Engineer: The target is an archaeal MCM winged-helix domain-containing protein.

Target sequence: MDEADFEELMRIQRMMARRVASESETDSKIKLMDIINELVTDKNKKVHKEAVLLEAQAQGMSEAEVDRVIRSLKDDHMIIEPEEGFIRRA

Starting minibinder: STEERKEELIEILEGYKEEFENAGATSLAEYAEDILRILKNDDPSDREIRKYERSAETLARLFIIEYLQ

Folding the sequences together gives this model.
């Protein structure tokens, strides 16, 4: 295998790794939104952030991952934190 | 009726799944398919159908953000 062949393989590997990471992020967003949707009721649109965290951890997400995904969903305008410790859909 | 809502949701999700697959949105397409299997095979309650309607809205919004932008 010459140097050009090795560099092409490394480029393909990096591209595939980026794609896998992007799909994992989307999957985590779907999971977290489903958790929020389950916890919201007609009378109470705000959910405790701790309740979201506990359920997400039960589904295999770390606290660091949950925090990151919450931030990303806020950046996407899919959720807001109307007050400390609470989440609601936007 | 509950059955009418379920059939409408099935049609919506089948359309979403096709569109997601065409765009290469693998995670979204797989999630839509998972919901479709439940709707078609498991006789979900009215509450579960309403939950899946919210899930479908989530998928559509993520699709717009991540694949149409």

Analyst: All structures and binding effects here are model predictions, so experiments might show something different.

Engineer: What does S to E at position 27 of the binder do?

Analyst: The mutant is a poorer predicted binder, so the starting design remains the running best. S27, in helix 2, hydrogen-bonds to the backbone of target E23 and rests against target T26. Glutamate gives up both contacts and lies against target D27, where the two negative charges probably repel. Contacts with target I30, N37 and E38 also disappear elsewhere.

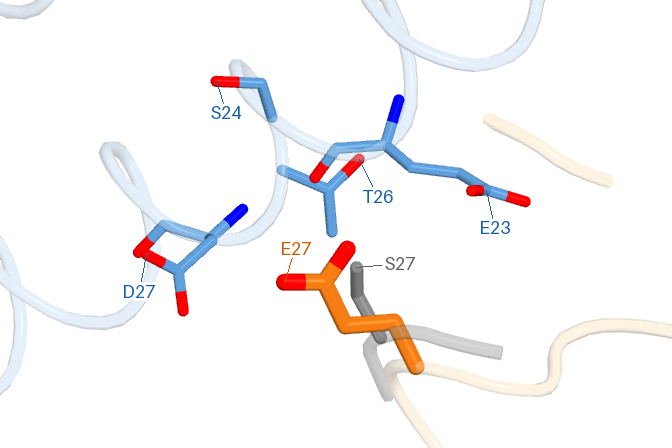
S to E at position 27, with the old side chain gray, the new one orange, and target E23, S24, T26 and D27 blue. The close-ups each come from a single predicted structure, whose polar contacts are dashed; the discussion ignores those that don't recur across predictions.

Engineer: What about L to W at position 28?

Analyst: Predicted affinity decreases sharply, and leucine stays. L28, also in helix 2, nestles against target T26 and I30. The mutant cannot be placed reliably on the target, so its contacts are unknown. The large indole ring may simply not fit.

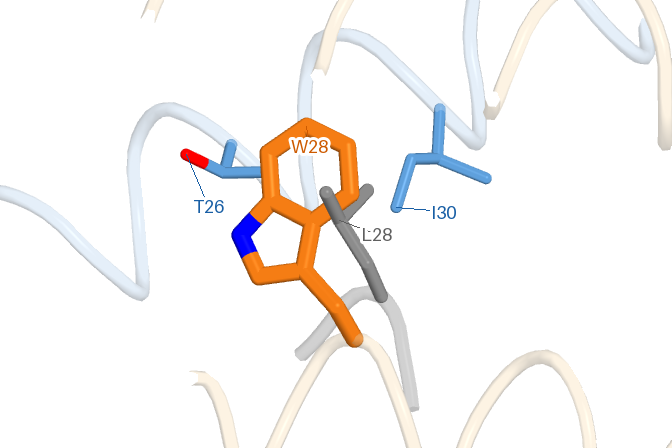
L to W at position 28, overlaid on the earlier design's pose, with target T26 and I30.

Engineer: And E to D at position 66, in helix 3?

Analyst: The calculation strongly favors it, and it becomes the running best. Both acids hydrogen-bond to target T26, form a salt bridge with target K29 and sit near the like charge of target D76. Aspartate loses the packing against target T26. Elsewhere, binder Y67 gains contact with target E23, while binder R47 and S55 lose their bonds to target E38 and D34, respectively. A shorter side chain may seat the helix better, but the contacts don't explain so large a gain.

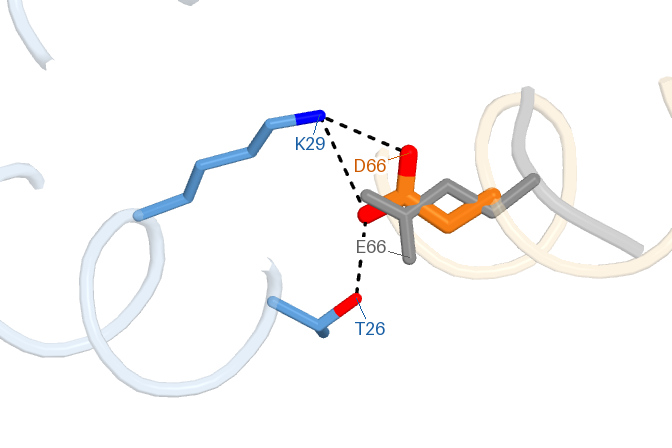
E to D at position 66, with target T26 and K29.

Engineer: How does T to S at position 58 fare?

Analyst: It gives a better predicted binder and is carried forward with D66. In helix 3, T58 touches target M33 and M78 and hydrogen-bonds to target N37. Serine, a methyl group smaller, keeps the M33 contact and the hydrogen bond, and binder R54 gains a hydrogen bond to the backbone of target V40. Less bulk here may let the helix settle closer.

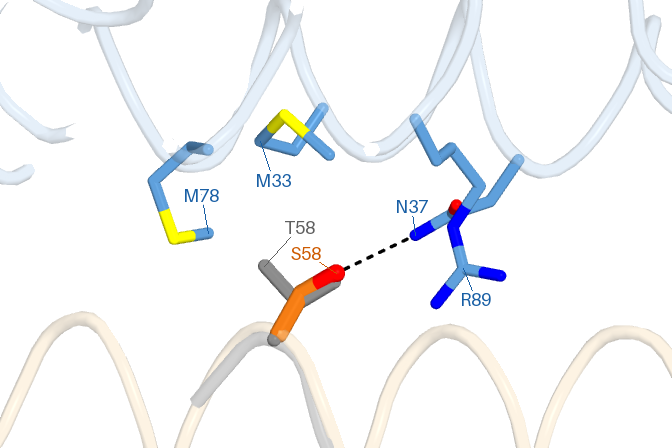
T to S at position 58, with target M33, N37, M78 and R89.

Engineer: What happens with I to T at position 12?

Analyst: Predicted affinity is about the same, and the running best keeps isoleucine. Neither side chain at this helix 1 position makes a lasting contact with the target, which may be why the added polarity matters little.

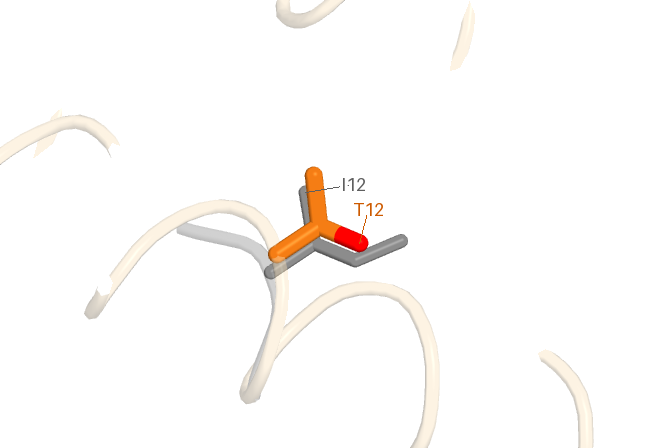
I to T at position 12, with no target residue close enough to draw.

Engineer: And Y to F at position 67?

Analyst: The calculation has no real preference, so tyrosine stays. Near the end of helix 3, Y67 only grazes target E23 and T26. Phenylalanine, lacking the hydroxyl, lies more closely against both, and the backbone of the binder's own T26 gains a hydrogen bond to target E23. These added contacts bring no clear predicted benefit.

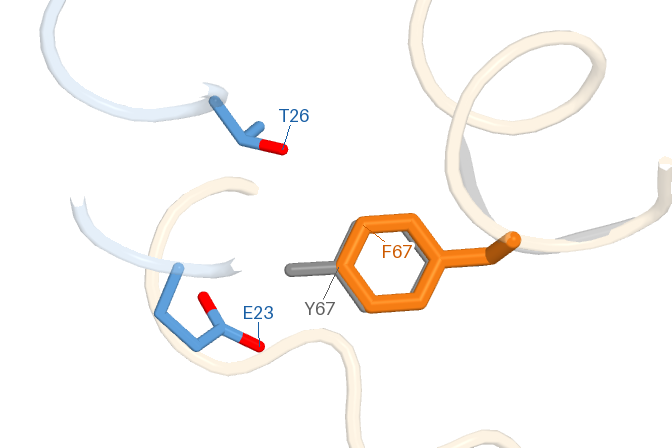
Y to F at position 67, with target E23 and T26.

Engineer: What does D to F at position 66 do?

Analyst: This is a far poorer predicted binder, and aspartate is retained. The ring can replace neither the hydrogen bond to target T26 nor the salt bridge with target K29. The binder adopts a different pose, with F66 against target M33, M78 and R89. That suggests the original polar site suits a large hydrophobic group badly.

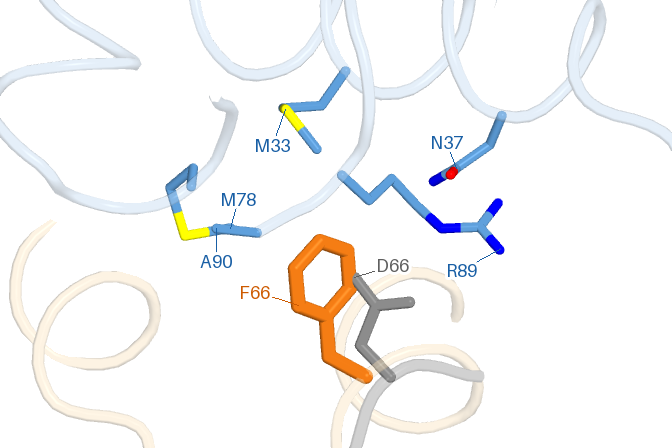
D to F at position 66, with the old binder overlaid on the new pose and target M33, N37, M78, R89 and A90 drawn.

Engineer: How about S to V at position 55?

Analyst: It is strongly disfavored by the calculation and is dropped. S55, in helix 3, sits just within reach of target D34 and N37. Valine presses against N37 but cannot hydrogen-bond through its side chain. The likely cost is placing a branched, nonpolar group beside polar residues that need water or a bonding partner.

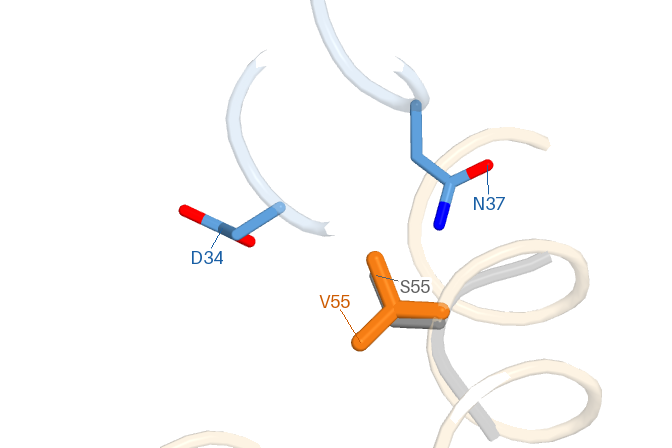
S to V at position 55, with target D34 and N37.

Engineer: Next door, what about R to T at position 54?

Analyst: Predicted affinity decreases greatly, so arginine stays. R54 lies along target N37, V40 and R89, despite sharing the last one's charge. It also hydrogen-bonds to the backbones of N37 and V40 and forms a salt bridge with target D42. Threonine keeps only the R89 contact. Binder E57 also loses its salt bridge with target R89, and binder S58 loses hold of target M33 and N37. A short, branched residue seems unable to support this patch.

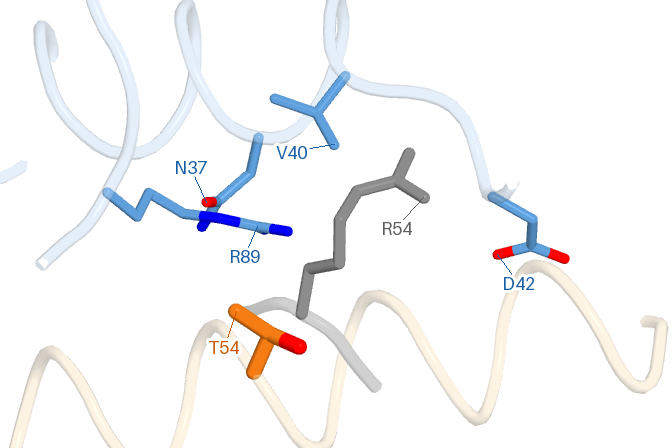
R to T at position 54, with target N37, V40, D42 and R89.

Engineer: And R to L at position 54?

Analyst: That is about as good a predicted binder as the running best, which stays unchanged. Leucine gives up arginine's hydrogen bonds and salt bridge, and binder S58 loses contact with target M33, but L54 still leans on target N37 and R89. Set beside threonine, this suggests that reaching and covering N37 matters more than positive charge.

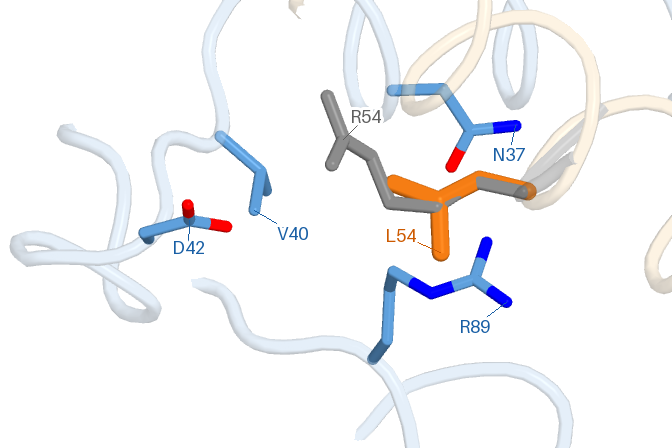
R to L at position 54, with target N37, V40, D42 and R89.

Engineer: What comes of R to I at position 50?

Analyst: The calculation disfavors it, and it isn't kept. R50, in helix 3, forms a salt bridge with target D42, whereas isoleucine is uncharged and scarcely reaches that residue. Binder R54 also loses its hydrogen bond to the backbone of target N37.

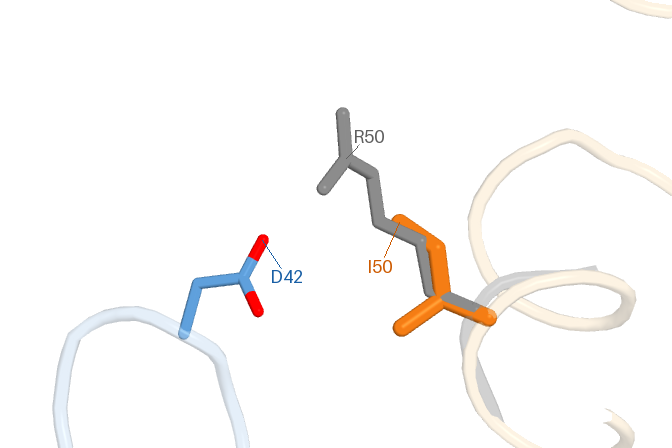
R to I at position 50, with target D42.

Engineer: And R to V at position 50?

Analyst: It too is a poorer predicted binder, so R50 remains. Valine only brushes target D42, and the salt bridge goes with no loss elsewhere. Both substitutions remove that charge pair, making it the likeliest shared cause.

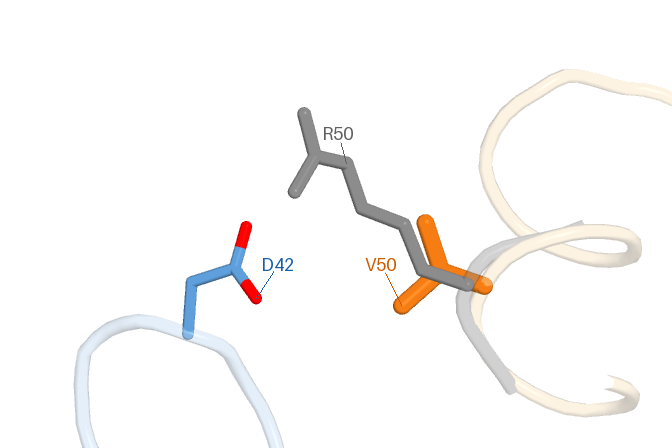
R to V at position 50, with target D42.

Engineer: How does S to N at position 55 fare?

Analyst: Predicted affinity increases, and N55 joins S58 and D66 in the running best. Where serine hardly reaches target D34 and N37, the longer amide hydrogen-bonds to both. Binder K51 gains a salt bridge with target D34, though binder R54 loses its bond to the backbone of target V40. Together with valine's result, this suggests the site rewards a hydrogen-bonding group of sufficient length.

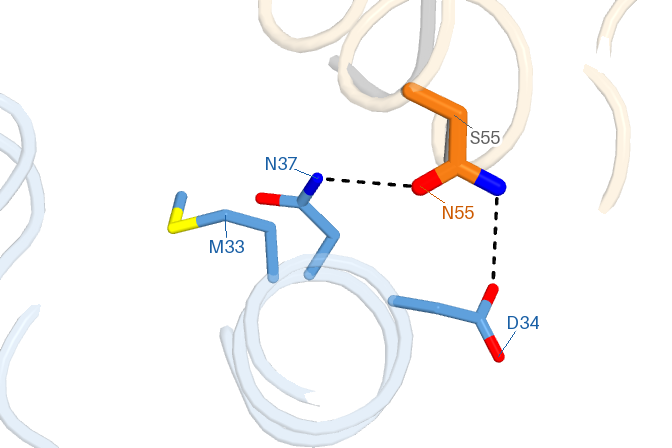
S to N at position 55, with target M33, D34 and N37.

Engineer: What about Y to L at position 67?

Analyst: Predicted affinity hardly moves, and tyrosine is kept. In the current running best, Y67 touches and hydrogen-bonds to target E23, while leucine has no stable target contact. Binder Y31 gains a hydrogen bond to target D27. Binder D66 loses both its salt bridge with target K29 and its closeness to the like charge of target D76. These changes may offset one another.

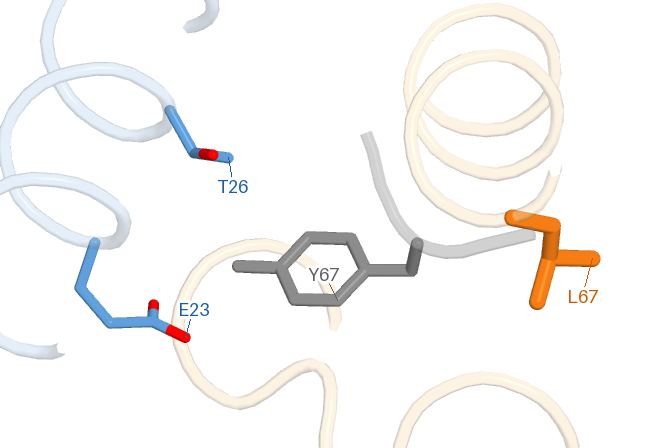
Y to L at position 67, with target E23 and T26.

Engineer: And S to L at position 58?

Analyst: The mutant is a much poorer predicted binder, so serine stays. Leucine still touches target M33 but cannot make serine's hydrogen bond to target N37. Farther along the helix, binder R47 loses its bonds to target E38, and binder K51 its salt bridge with target D34. The order of serine, then threonine, then leucine suggests a tight space suited to a small hydroxyl-bearing residue.

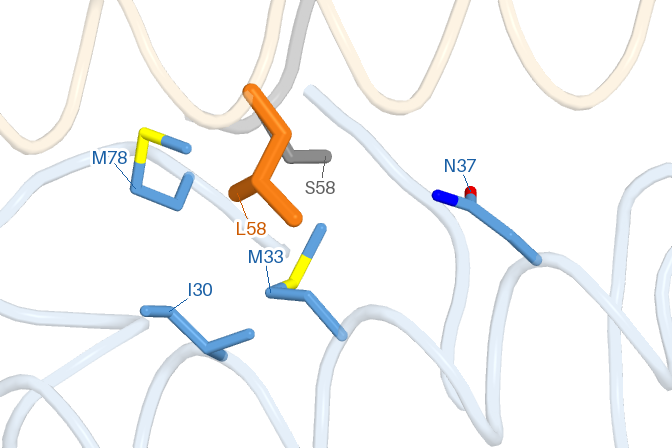
S to L at position 58, with target I30, M33, N37 and M78.

Engineer: What does L to K at position 28 do?

Analyst: It is disfavored by the calculation and set aside. Lysine keeps contact with target T26, adds a hydrogen bond to it, and engages target E23 through a salt bridge and its own backbone. However, leucine's contact with target I30 goes, as do links from binder S27, R47 and K51 to target D27, E38 and D34, respectively. The new polar bonds apparently don't make up for leucine's hydrophobic fit.

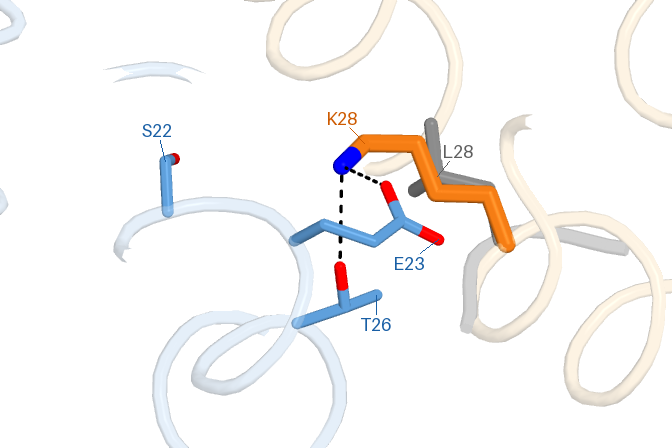
L to K at position 28, with the old binder overlaid on the new pose and target S22, E23 and T26 drawn.

Engineer: How about S to N at position 27?

Analyst: The calculation rates the two about equally, so serine remains. S27 now hydrogen-bonds to both the backbone and side chain of target E23 and touches target D27. Asparagine keeps the bond to the E23 backbone and adds one to D27. Binder L28 loses contact with target T26, and binder Y67 its hydrogen bond to target E23. Neutral polar residues seem tolerated where glutamate is not.

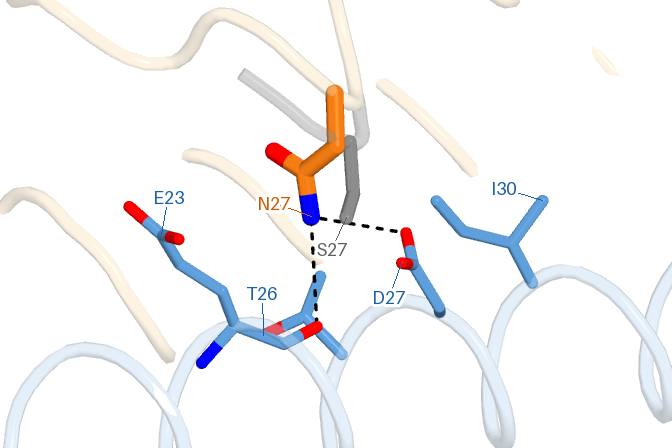
S to N at position 27, with target E23, T26, D27 and I30.

Engineer: What does Y to F at position 67 do with N55 present?

Analyst: Predicted affinity is again essentially unchanged, and the running best stands. Phenylalanine loses tyrosine's contacts with target E23 and only skims target T26, while binder R54 regains its bond to the backbone of target V40. The hydroxyl appears dispensable in both backgrounds.

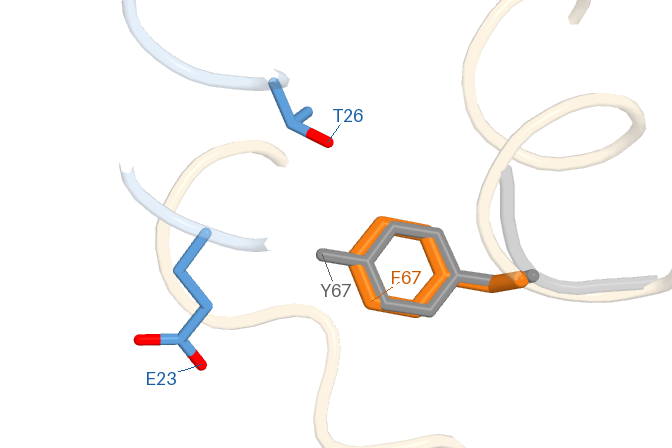
Y to F at position 67, with target E23 and T26.

Engineer: And E to A at position 57?

Analyst: Predicted affinity decreases, so glutamate stays. E57, in helix 3, forms a salt bridge with target R89, whereas alanine makes no persistent target contact. Losing that charge pair probably accounts for the decline.

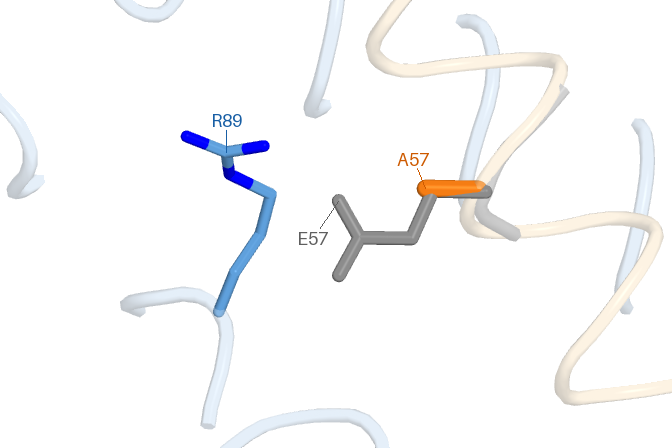
E to A at position 57, with target R89.

Engineer: Which design comes out best overall?

Analyst: The one combining E to D at position 66, T to S at position 58 and S to N at position 55. It is a far better predicted binder than the start, with a confidently modelled interface.

Final sequence: STEERKEELIEILEGYKEEFENAGATSLAEYAEDILRILKNDDPSDREIRKYERNAESLARLFIIDYLQ

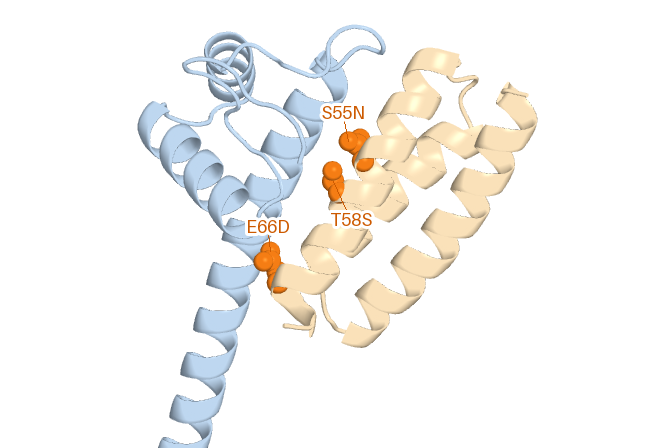
The final complex, with the target pale blue, the binder pale orange and the side chains that differ from the start as orange spheres.

Engineer: What does this target want from a binder?

Analyst: The predictions favor an interface carried mainly by helix 3, with polar side chains of well-matched length. They prefer asparagine at 55 for target D34 and N37, serine at 58 beside target M33 and N37, and aspartate at 66 by target T26 and K29. They also favor arginine at 50 opposite target D42, glutamate at 57 opposite target R89, and a residue at 54 that can cover target N37, whether arginine or leucine.

In helix 2, they favor a neutral polar residue at 27 and leucine at 28 against target I30. Binder Y31, L59, R61, L62 and I65 complete the modelled surface around target I30 and M78, though no substitution tests them. Positions 12 and 67 tolerate the changes tried.

The predictions argue against glutamate at 27, tryptophan or lysine at 28, short branched residues at 54 or 55, bulky hydrophobic residues at 58 or 66, and removing the charge at 50 or 57.